# Interface mutations in a nanobody designed against an ATP-binding protein

Target, an ATP-binding protein: MKFRSILAGATALALLATSAFATDYLGGAVKSTDIGGKMVLTDANGMTLYTFDKDTNGDGKSVCNDDCAAKWPPLAADAGAAAEGDFTLVTRDDGSTMWAYKGWPLYYWYEDTAPGDISGDGVGGVWHLAIE

Starting nanobody (VHH), numbered sequentially along the chain: QWQLVESGGGLVQAGGSLRLSCTASGFTVSPPYMGWYRQTAGNEREWVAAIVIRDRTYYADSVKGRFTISRDNAKNTVYLQMNSLKPEDTAVYYCAAEIYDRGASKTFSKYWGQGTPVTVSS

Structure prediction before any mutation:
Amino acid sequence: MKFRSILAGATALALLATSAFATDYLGGAVKSTDIGGKMVLTDANGMTLYTFDKDTNGDGKSVCNDDCAAKWPPLAADAGAAAEGDFTLVTRDDGSTMWAYKGWPLYYWYEDTAPGDISGDGVGGVWHLAIE
Amino acid sequence: QWQLVESGGGLVQAGGSLRLSCTASGFTVSPPYMGWYRQTAGNEREWVAAIVIRDRTYYADSVKGRFTISRDNAKNTVYLQMNSLKPEDTAVYYCAAEIYDRGASKTFSKYWGQGTPVTVSS
Repeated sequence: MKFRSILAGATALALLATSAFATDYLGGAVKSTDIGGKMVLTDANGMTLYTFDKDTNGDGKSVCNDDCAAKWPPLAADAGAAAEGDFTLVTRDDGSTMWAYKGWPLYYWYEDTAPGDISGDGVGGVWHLAIE
Repeated sequence: QWQLVESGGGLVQAGGSLRLSCTASGFTVSPPYMGWYRQTAGNEREWVAAIVIRDRTYYADSVKGRFTISRDNAKNTVYLQMNSLKPEDTAVYYCAAEIYDRGASKTFSKYWGQGTPVTVSS
């Protein structure tokens, strides 16, 4: 009994090794992918997601609207989508819905053109990779 | 020196149409963001529409379905087609360009045109 618990502890080290692989959330709509040694959240197509320091964590709102949203488009959620795990919903000023992770609304960066691009990280000192 | 010149403004009756143009000069590459803003007396400039890289377009709710932004990169010109105009659309319309500095600063520089007035009469 106790000996198999010790073996389970050893297999936890193997699970840490497998954490370098992508992890699916929201039925594959969001993925966690190793980019540059960080577990970065991406959309289904591998496009990097970001958070914005001027948002308030967990308040169910986004302050990135209008021209901000043209540069940092929201990760859209379908009407009627339900919260799941660490993913919650934000109603935007225009009435549309976007995803948040651990209370942080999730955005794209408009100059990222290919999966794995991270060129939005550090923009204005207030935009950051969404890290798992 | 970066310059943006708007044209196409004027007086139009409600329900009418206007097409605004914004020609950019002094840019060595097309700006990745071009947008239209408008301003009424005593108010802050209001964002109207934007066109970004790969010609993705975005609109304020107040103009969705009525206004269309487009771009001709060969002419460094952005257009705002304004249909079904309302008296509430009366404003000075400004073209803007934003250049993102990918260097150490990682900041935007924003450039404005001089504006073109639009009056929509009832």

All structures and binding effects described here are computed predictions rather than measurements.

## 1. Ile53→Tyr

The binder's Ile53, in CDR2, rests against the target's loop residues Tyr110 and Glu111. Introducing Ile53→Tyr is predicted to lower binding sharply. No reliable bound structure emerges, so poor accommodation of the larger ring is only a possible cause.

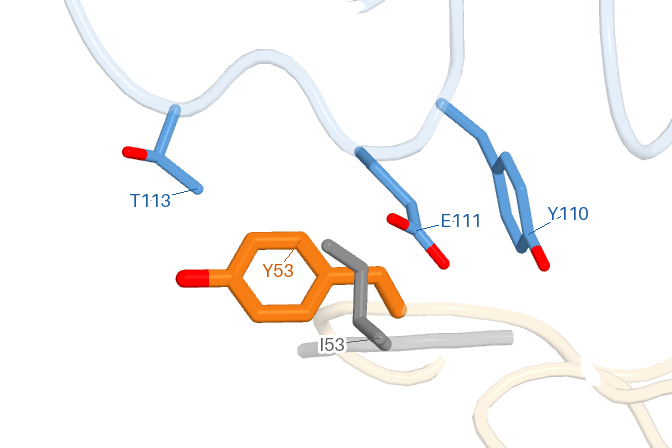
Ile53→Tyr near target Tyr110, Glu111 and Thr113, with the old side chain gray, the new one orange and target residues blue. The close-ups each come from a single predicted structure, whose polar contacts are dashed; the text counts only contacts that most of the models share.

## 2. Phe108→Leu

Phe108 in CDR3 contacts the target's Lys71, Trp109 and Tyr110. Introduced into this binder, Phe108→Leu is a predicted setback. The candidate cannot be placed with confidence, but leucine may cover these three side chains less well than a broad ring does.

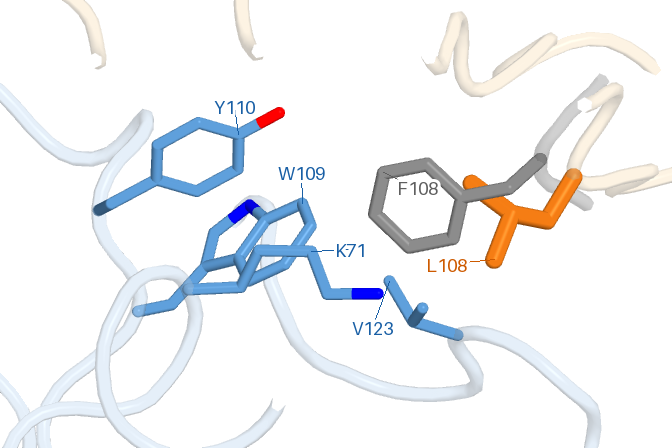
Phe108→Leu with target Lys71, Trp109, Tyr110 and Val123.

## 3. Arg54→Phe

Arg54 in CDR2 lies against target Thr113. With Arg54→Phe, predicted binding weakens greatly. The binding geometry is uncertain, although a rigid aromatic group plausibly suits this polar, acidic loop less than a flexible cation.

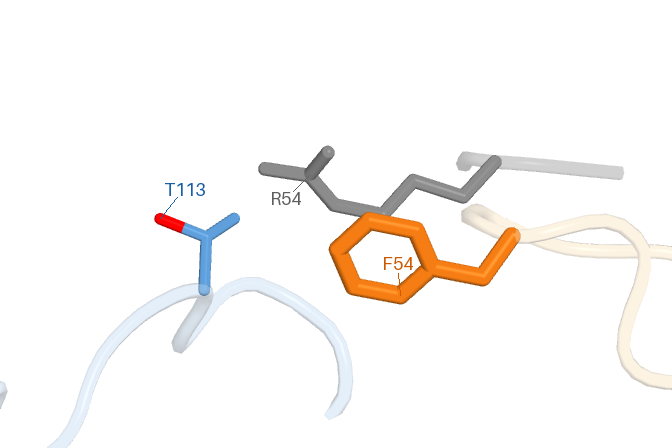
Arg54→Phe with target Thr113.

## 4. Ile53→His

This mutation puts a polar ring in place of the isoleucine touching target Tyr110 and Glu111. Introducing Ile53→His is expected to lower binding. The new contacts are unresolved, but the result suggests a preference for a compact, nonpolar side chain.

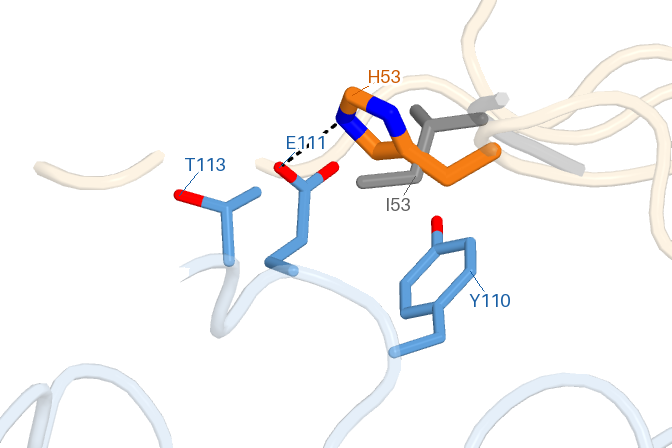
Ile53→His with target Tyr110, Glu111 and Thr113.

## 5. Val52→Ile and Phe108→Tyr

Val52 in CDR2 touches target Tyr110, while the binder's Phe108 meets target Lys71, Trp109 and Tyr110. Introduced together, Val52→Ile and Phe108→Tyr are a large setback for predicted binding. No dependable complex is obtained. Both side chains grow and could crowd Tyr110, but this candidate cannot separate their effects.

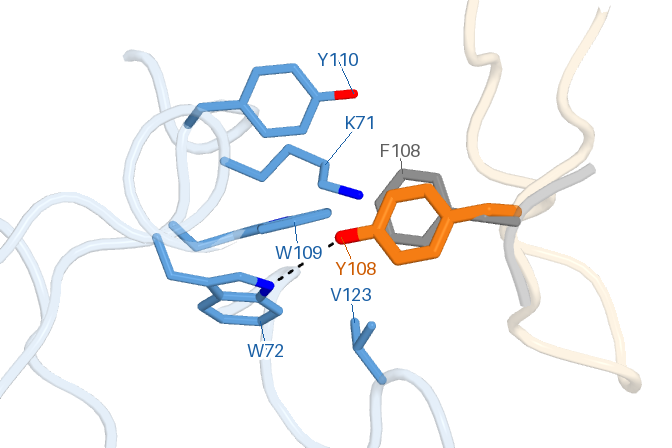
Phe108→Tyr with target Lys71, Trp72, Trp109, Tyr110 and Val123.

## 6. Ile53→Asp

Here a carboxylate replaces the hydrocarbon side chain beside target Tyr110 and Glu111. With Ile53→Asp, computed binding falls steeply. The binder's placement is unclear; lost nonpolar packing and repulsion from Glu111 are both plausible causes.

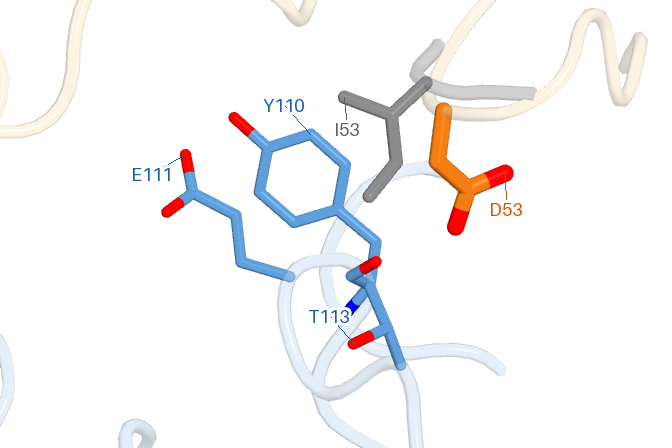
Ile53→Asp with target Tyr110, Glu111 and Thr113.

## 7. Tyr33→Leu

Tyr33 in CDR1 spans the target's helical Asp67 and Lys71 and its loop residue Tyr110. Introducing Tyr33→Leu is predicted to reduce binding. No trustworthy contacts are available, but leucine's particular shape may fit poorly between helix and loop.

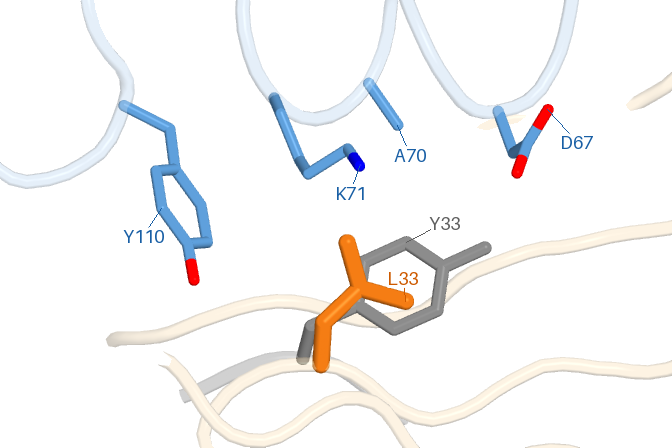
Tyr33→Leu with target Asp67, Ala70, Lys71 and Tyr110.

## 8. Phe108→Tyr

This mutation adds a hydroxyl to the ring that contacts target Lys71, Trp109 and Tyr110. Introduced alone, Phe108→Tyr is neutral for modelled binding, and the starting design remains the current lead. Tyr108 keeps Lys71 and Trp109 and exchanges Tyr110 for target Val123, so either ring appears adequate. The loss in candidate 5 therefore probably comes from Val52→Ile or from the combination.

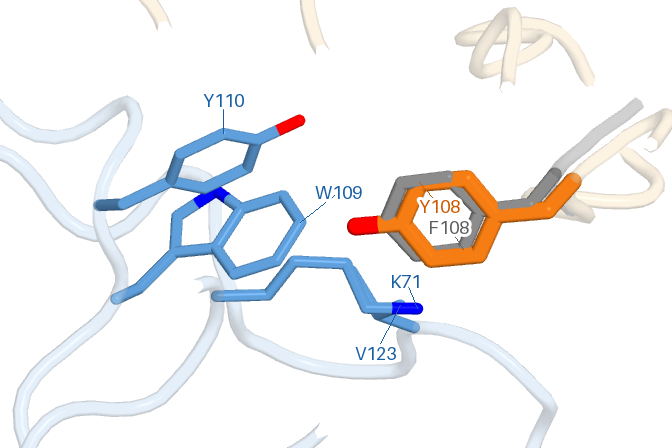
Phe108→Tyr with target Lys71, Trp109, Tyr110 and Val123.

## 9. Pro32→Asp

Pro32 in CDR1 sits against target Tyr110 and Glu111. With Pro32→Asp, predicted binding improves, and this candidate becomes the current lead.

Asp32 gives up the proline's packing and lies near the like charge of Glu111, while the binder's Tyr33 loses contact with Tyr110. These changes do not explain the gain. Removing proline may let CDR1 settle differently, but that is speculative.

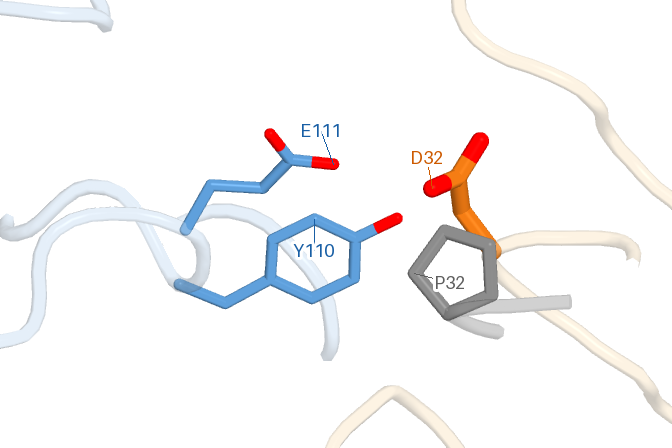
Pro32→Asp with target Tyr110 and Glu111.

## 10. Val52→Thr and Arg54→Tyr

In the current lead, Val52 touches target Tyr110, and Arg54 hydrogen-bonds to that residue's backbone while contacting target Thr113. Introducing Val52→Thr and Arg54→Tyr is expected to lower binding.

Thr52 still reaches Tyr110. Tyr54 lies against target Tyr110, Glu111 and Thr113 and hydrogen-bonds to Glu111. However, the backbone bond disappears, and the binder's Ile53 loses both Tyr110 and Glu111. These losses may outweigh the new contacts, though neither mutation can be singled out.

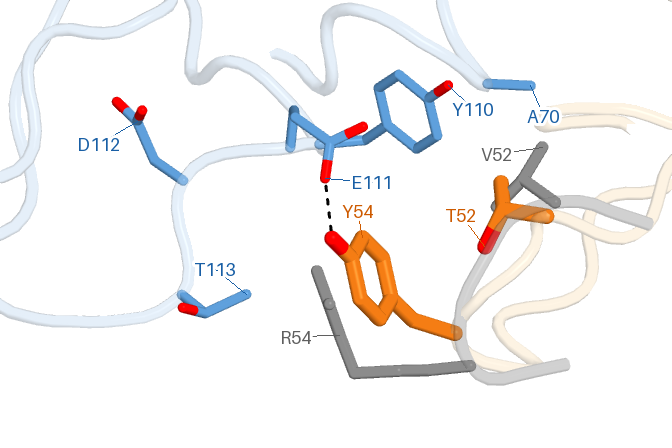
Val52→Thr and Arg54→Tyr with target Ala70, Tyr110, Glu111, Asp112 and Thr113.

## 11. Ser30→Arg and Arg54→Tyr

Ser30 in CDR1 has no persistent target contact, whereas the binder's Arg54 engages target Thr113 and the Tyr110 backbone. Introduced into the current lead, Ser30→Arg and Arg54→Tyr are a predicted setback. Arg30 finds no stable partner, and Tyr54 retains only Thr113. The missing backbone hydrogen bond, a loss shared with candidate 10, is a likely contributor.

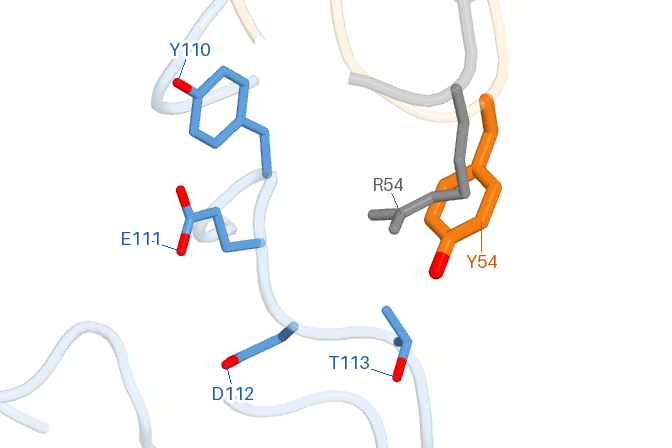
Arg54→Tyr with target Tyr110, Glu111, Asp112 and Thr113.

## 12. Tyr33→Ile and Ile53→Pro

The current lead's Tyr33 contacts target Asp67 and Lys71, and its Ile53 contacts target Tyr110 and Glu111. With Tyr33→Ile and Ile53→Pro, computed binding improves, and both mutations join Asp32 in the current lead.

Ile33 keeps Lys71 and trades Asp67 for Tyr110. Pro53 touches only Tyr110, while the binder's Arg102 gains packing against Glu111, its salt-bridge partner. The two compact, nonpolar residues may fit more closely around Tyr110. Their separate contributions are unknown, so the contrast with Tyr33→Leu could reflect either side-chain branching or the accompanying mutations.

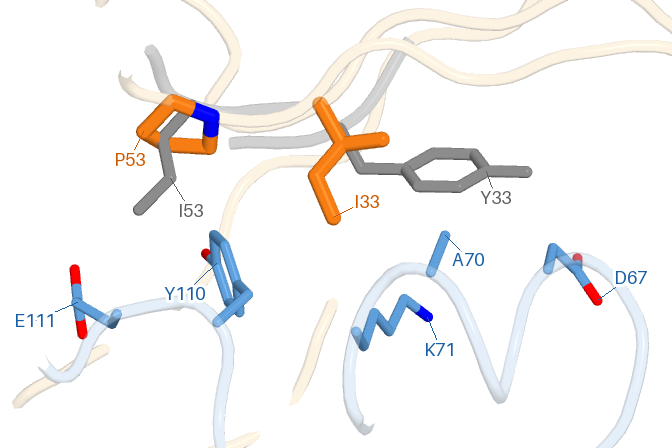
Tyr33→Ile and Ile53→Pro with target Asp67, Ala70, Lys71, Tyr110 and Glu111.

## 13. Ser30→Arg

The binder's Ser30 still makes no lasting contact with the target. Introducing Ser30→Arg alone is predicted to leave binding about the same, and the mutation is not retained. Arg30 also stays unengaged. Elsewhere, binder Tyr100 gains contact with target Glu111, and binder Arg54 loses target Thr113. Although the background differs, this result points to Arg54→Tyr as the likelier liability in candidate 11.

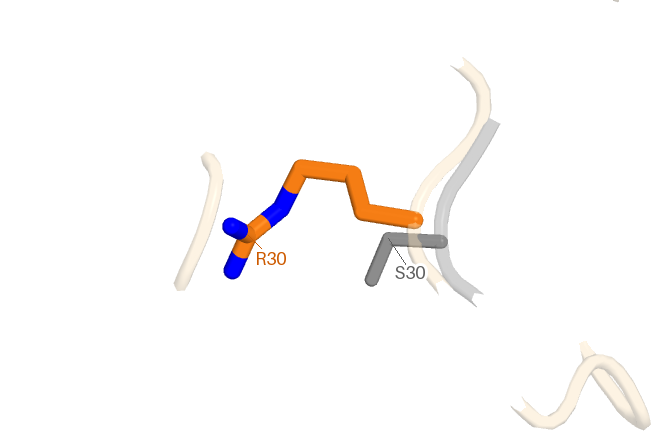
Ser30→Arg, with no target residue near enough to be drawn.

## 14. Glu98→Arg and Arg102→Lys

In CDR3, Glu98 forms a salt bridge with target Lys71 and lies near target Asp67, while Arg102 packs against and pairs with target Glu111. Introduced together, Glu98→Arg and Arg102→Lys are a major setback for predicted binding.

The complex cannot be modelled reliably. Charge reversal at position 98 probably replaces attraction to Lys71 with repulsion, and the shorter Lys102 may engage Glu111 less well. Either or both could be responsible.

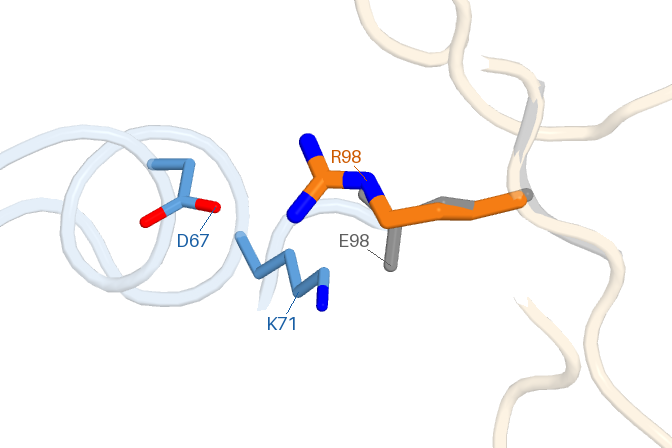
Glu98→Arg, overlaid on the earlier design's pose, with target Asp67 and Lys71.

## 15. Tyr100→Leu

Tyr100 in CDR3 lies against the target's Trp109 and Val123. With Tyr100→Leu, modelled binding improves, making this candidate the current lead.

Leu100 keeps Trp109, and the binder's Lys106 takes over the contact with Val123. The binder's Val52 no longer touches target Tyr110. A smaller hydrophobic side chain may be sufficient against the tryptophan while leaving room for Lys106 to lie along the neighboring target loop.

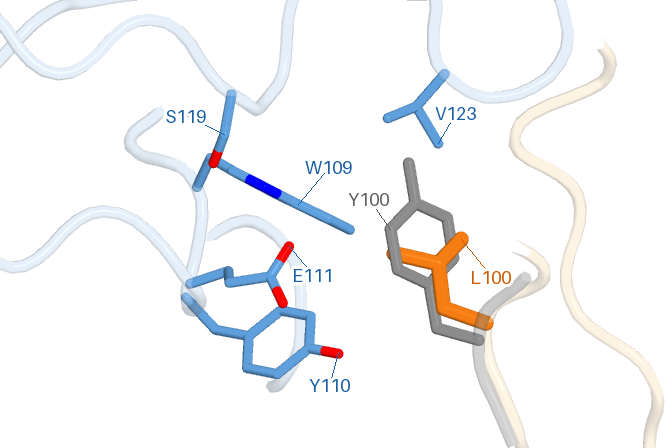
Tyr100→Leu with target Trp109, Tyr110, Glu111, Ser119 and Val123.

## 16. Tyr58→Met and Lys110→Glu

Tyr58 in CDR2 rests on the target's helical Ala70, and the binder's Lys110 in CDR3 forms a salt bridge with target Asp67. Introducing Tyr58→Met and Lys110→Glu is predicted to lower binding, so the current lead stands.

Met58 touches target Ala69 and Ala70, and binder Arg56 gains a hydrogen bond to the Ala70 backbone. Binder Asp61 is also no longer near the like charge of target Asp94. However, Glu110 has no stable partner, and binder Tyr37 stops packing against Asp67. Weaker engagement of Asp67 plausibly dominates, although neither mutation is tested alone.

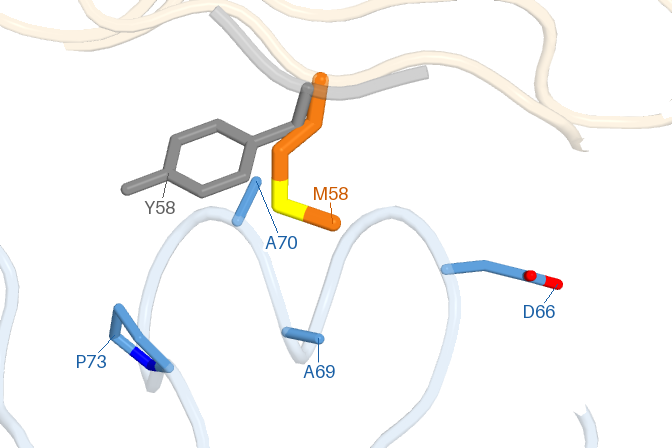
Tyr58→Met with target Asp66, Ala69, Ala70 and Pro73.

## Final design and target preferences

Candidate 15 is the best design overall, carrying Pro32→Asp, Tyr33→Ile, Ile53→Pro and Tyr100→Leu. Its predicted binding is far better than that of the starting design, and its interface is modelled with confidence.

Final sequence: QWQLVESGGGLVQAGGSLRLSCTASGFTVSPDIMGWYRQTAGNEREWVAAIVPRDRTYYADSVKGRFTISRDNAKNTVYLQMNSLKPEDTAVYYCAAEILDRGASKTFSKYWGQGTPVTVSS

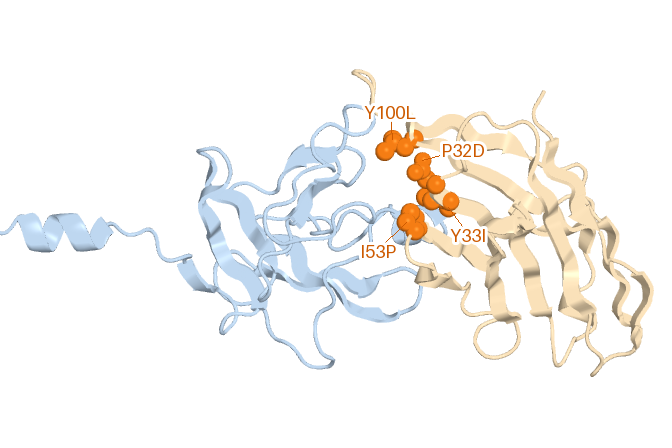
The final complex, with the target pale blue, the binder pale orange and side chains that differ from the start as orange spheres.

The predictions favor compact, nonpolar side chains around the target's Trp109 and Tyr110: Leu100 against the former, and Ile33 and Pro53, supported only as a pair, against the latter. Binder position 108, which also reaches target Lys71, does better with an aromatic ring than with leucine. Asp32 touches Tyr110 in the final design and is favored despite the nearby target Glu111, for reasons that remain unclear.

Around this core, the modelled interface relies on complementary polar groups. The binder's Glu98, Arg102 and Lys110 pair with target Lys71, Glu111 and Asp67, respectively. Its Arg54 hydrogen-bonds to the target backbone at Tyr110, and its Lys106 does so at Asp121 and Gly124. Framework residues Tyr37 and Trp47 cover the target's Asp66–Asp67 segment, while binder Val52 and Tyr58 meet target Ala70.

The predictions argue against Tyr, His or Asp at binder position 53, aromatic replacements for Arg54, and Leu at position 33. They also suggest avoiding Ile at position 52 and charge reversals at 98 or 110, although that evidence comes only from paired mutations.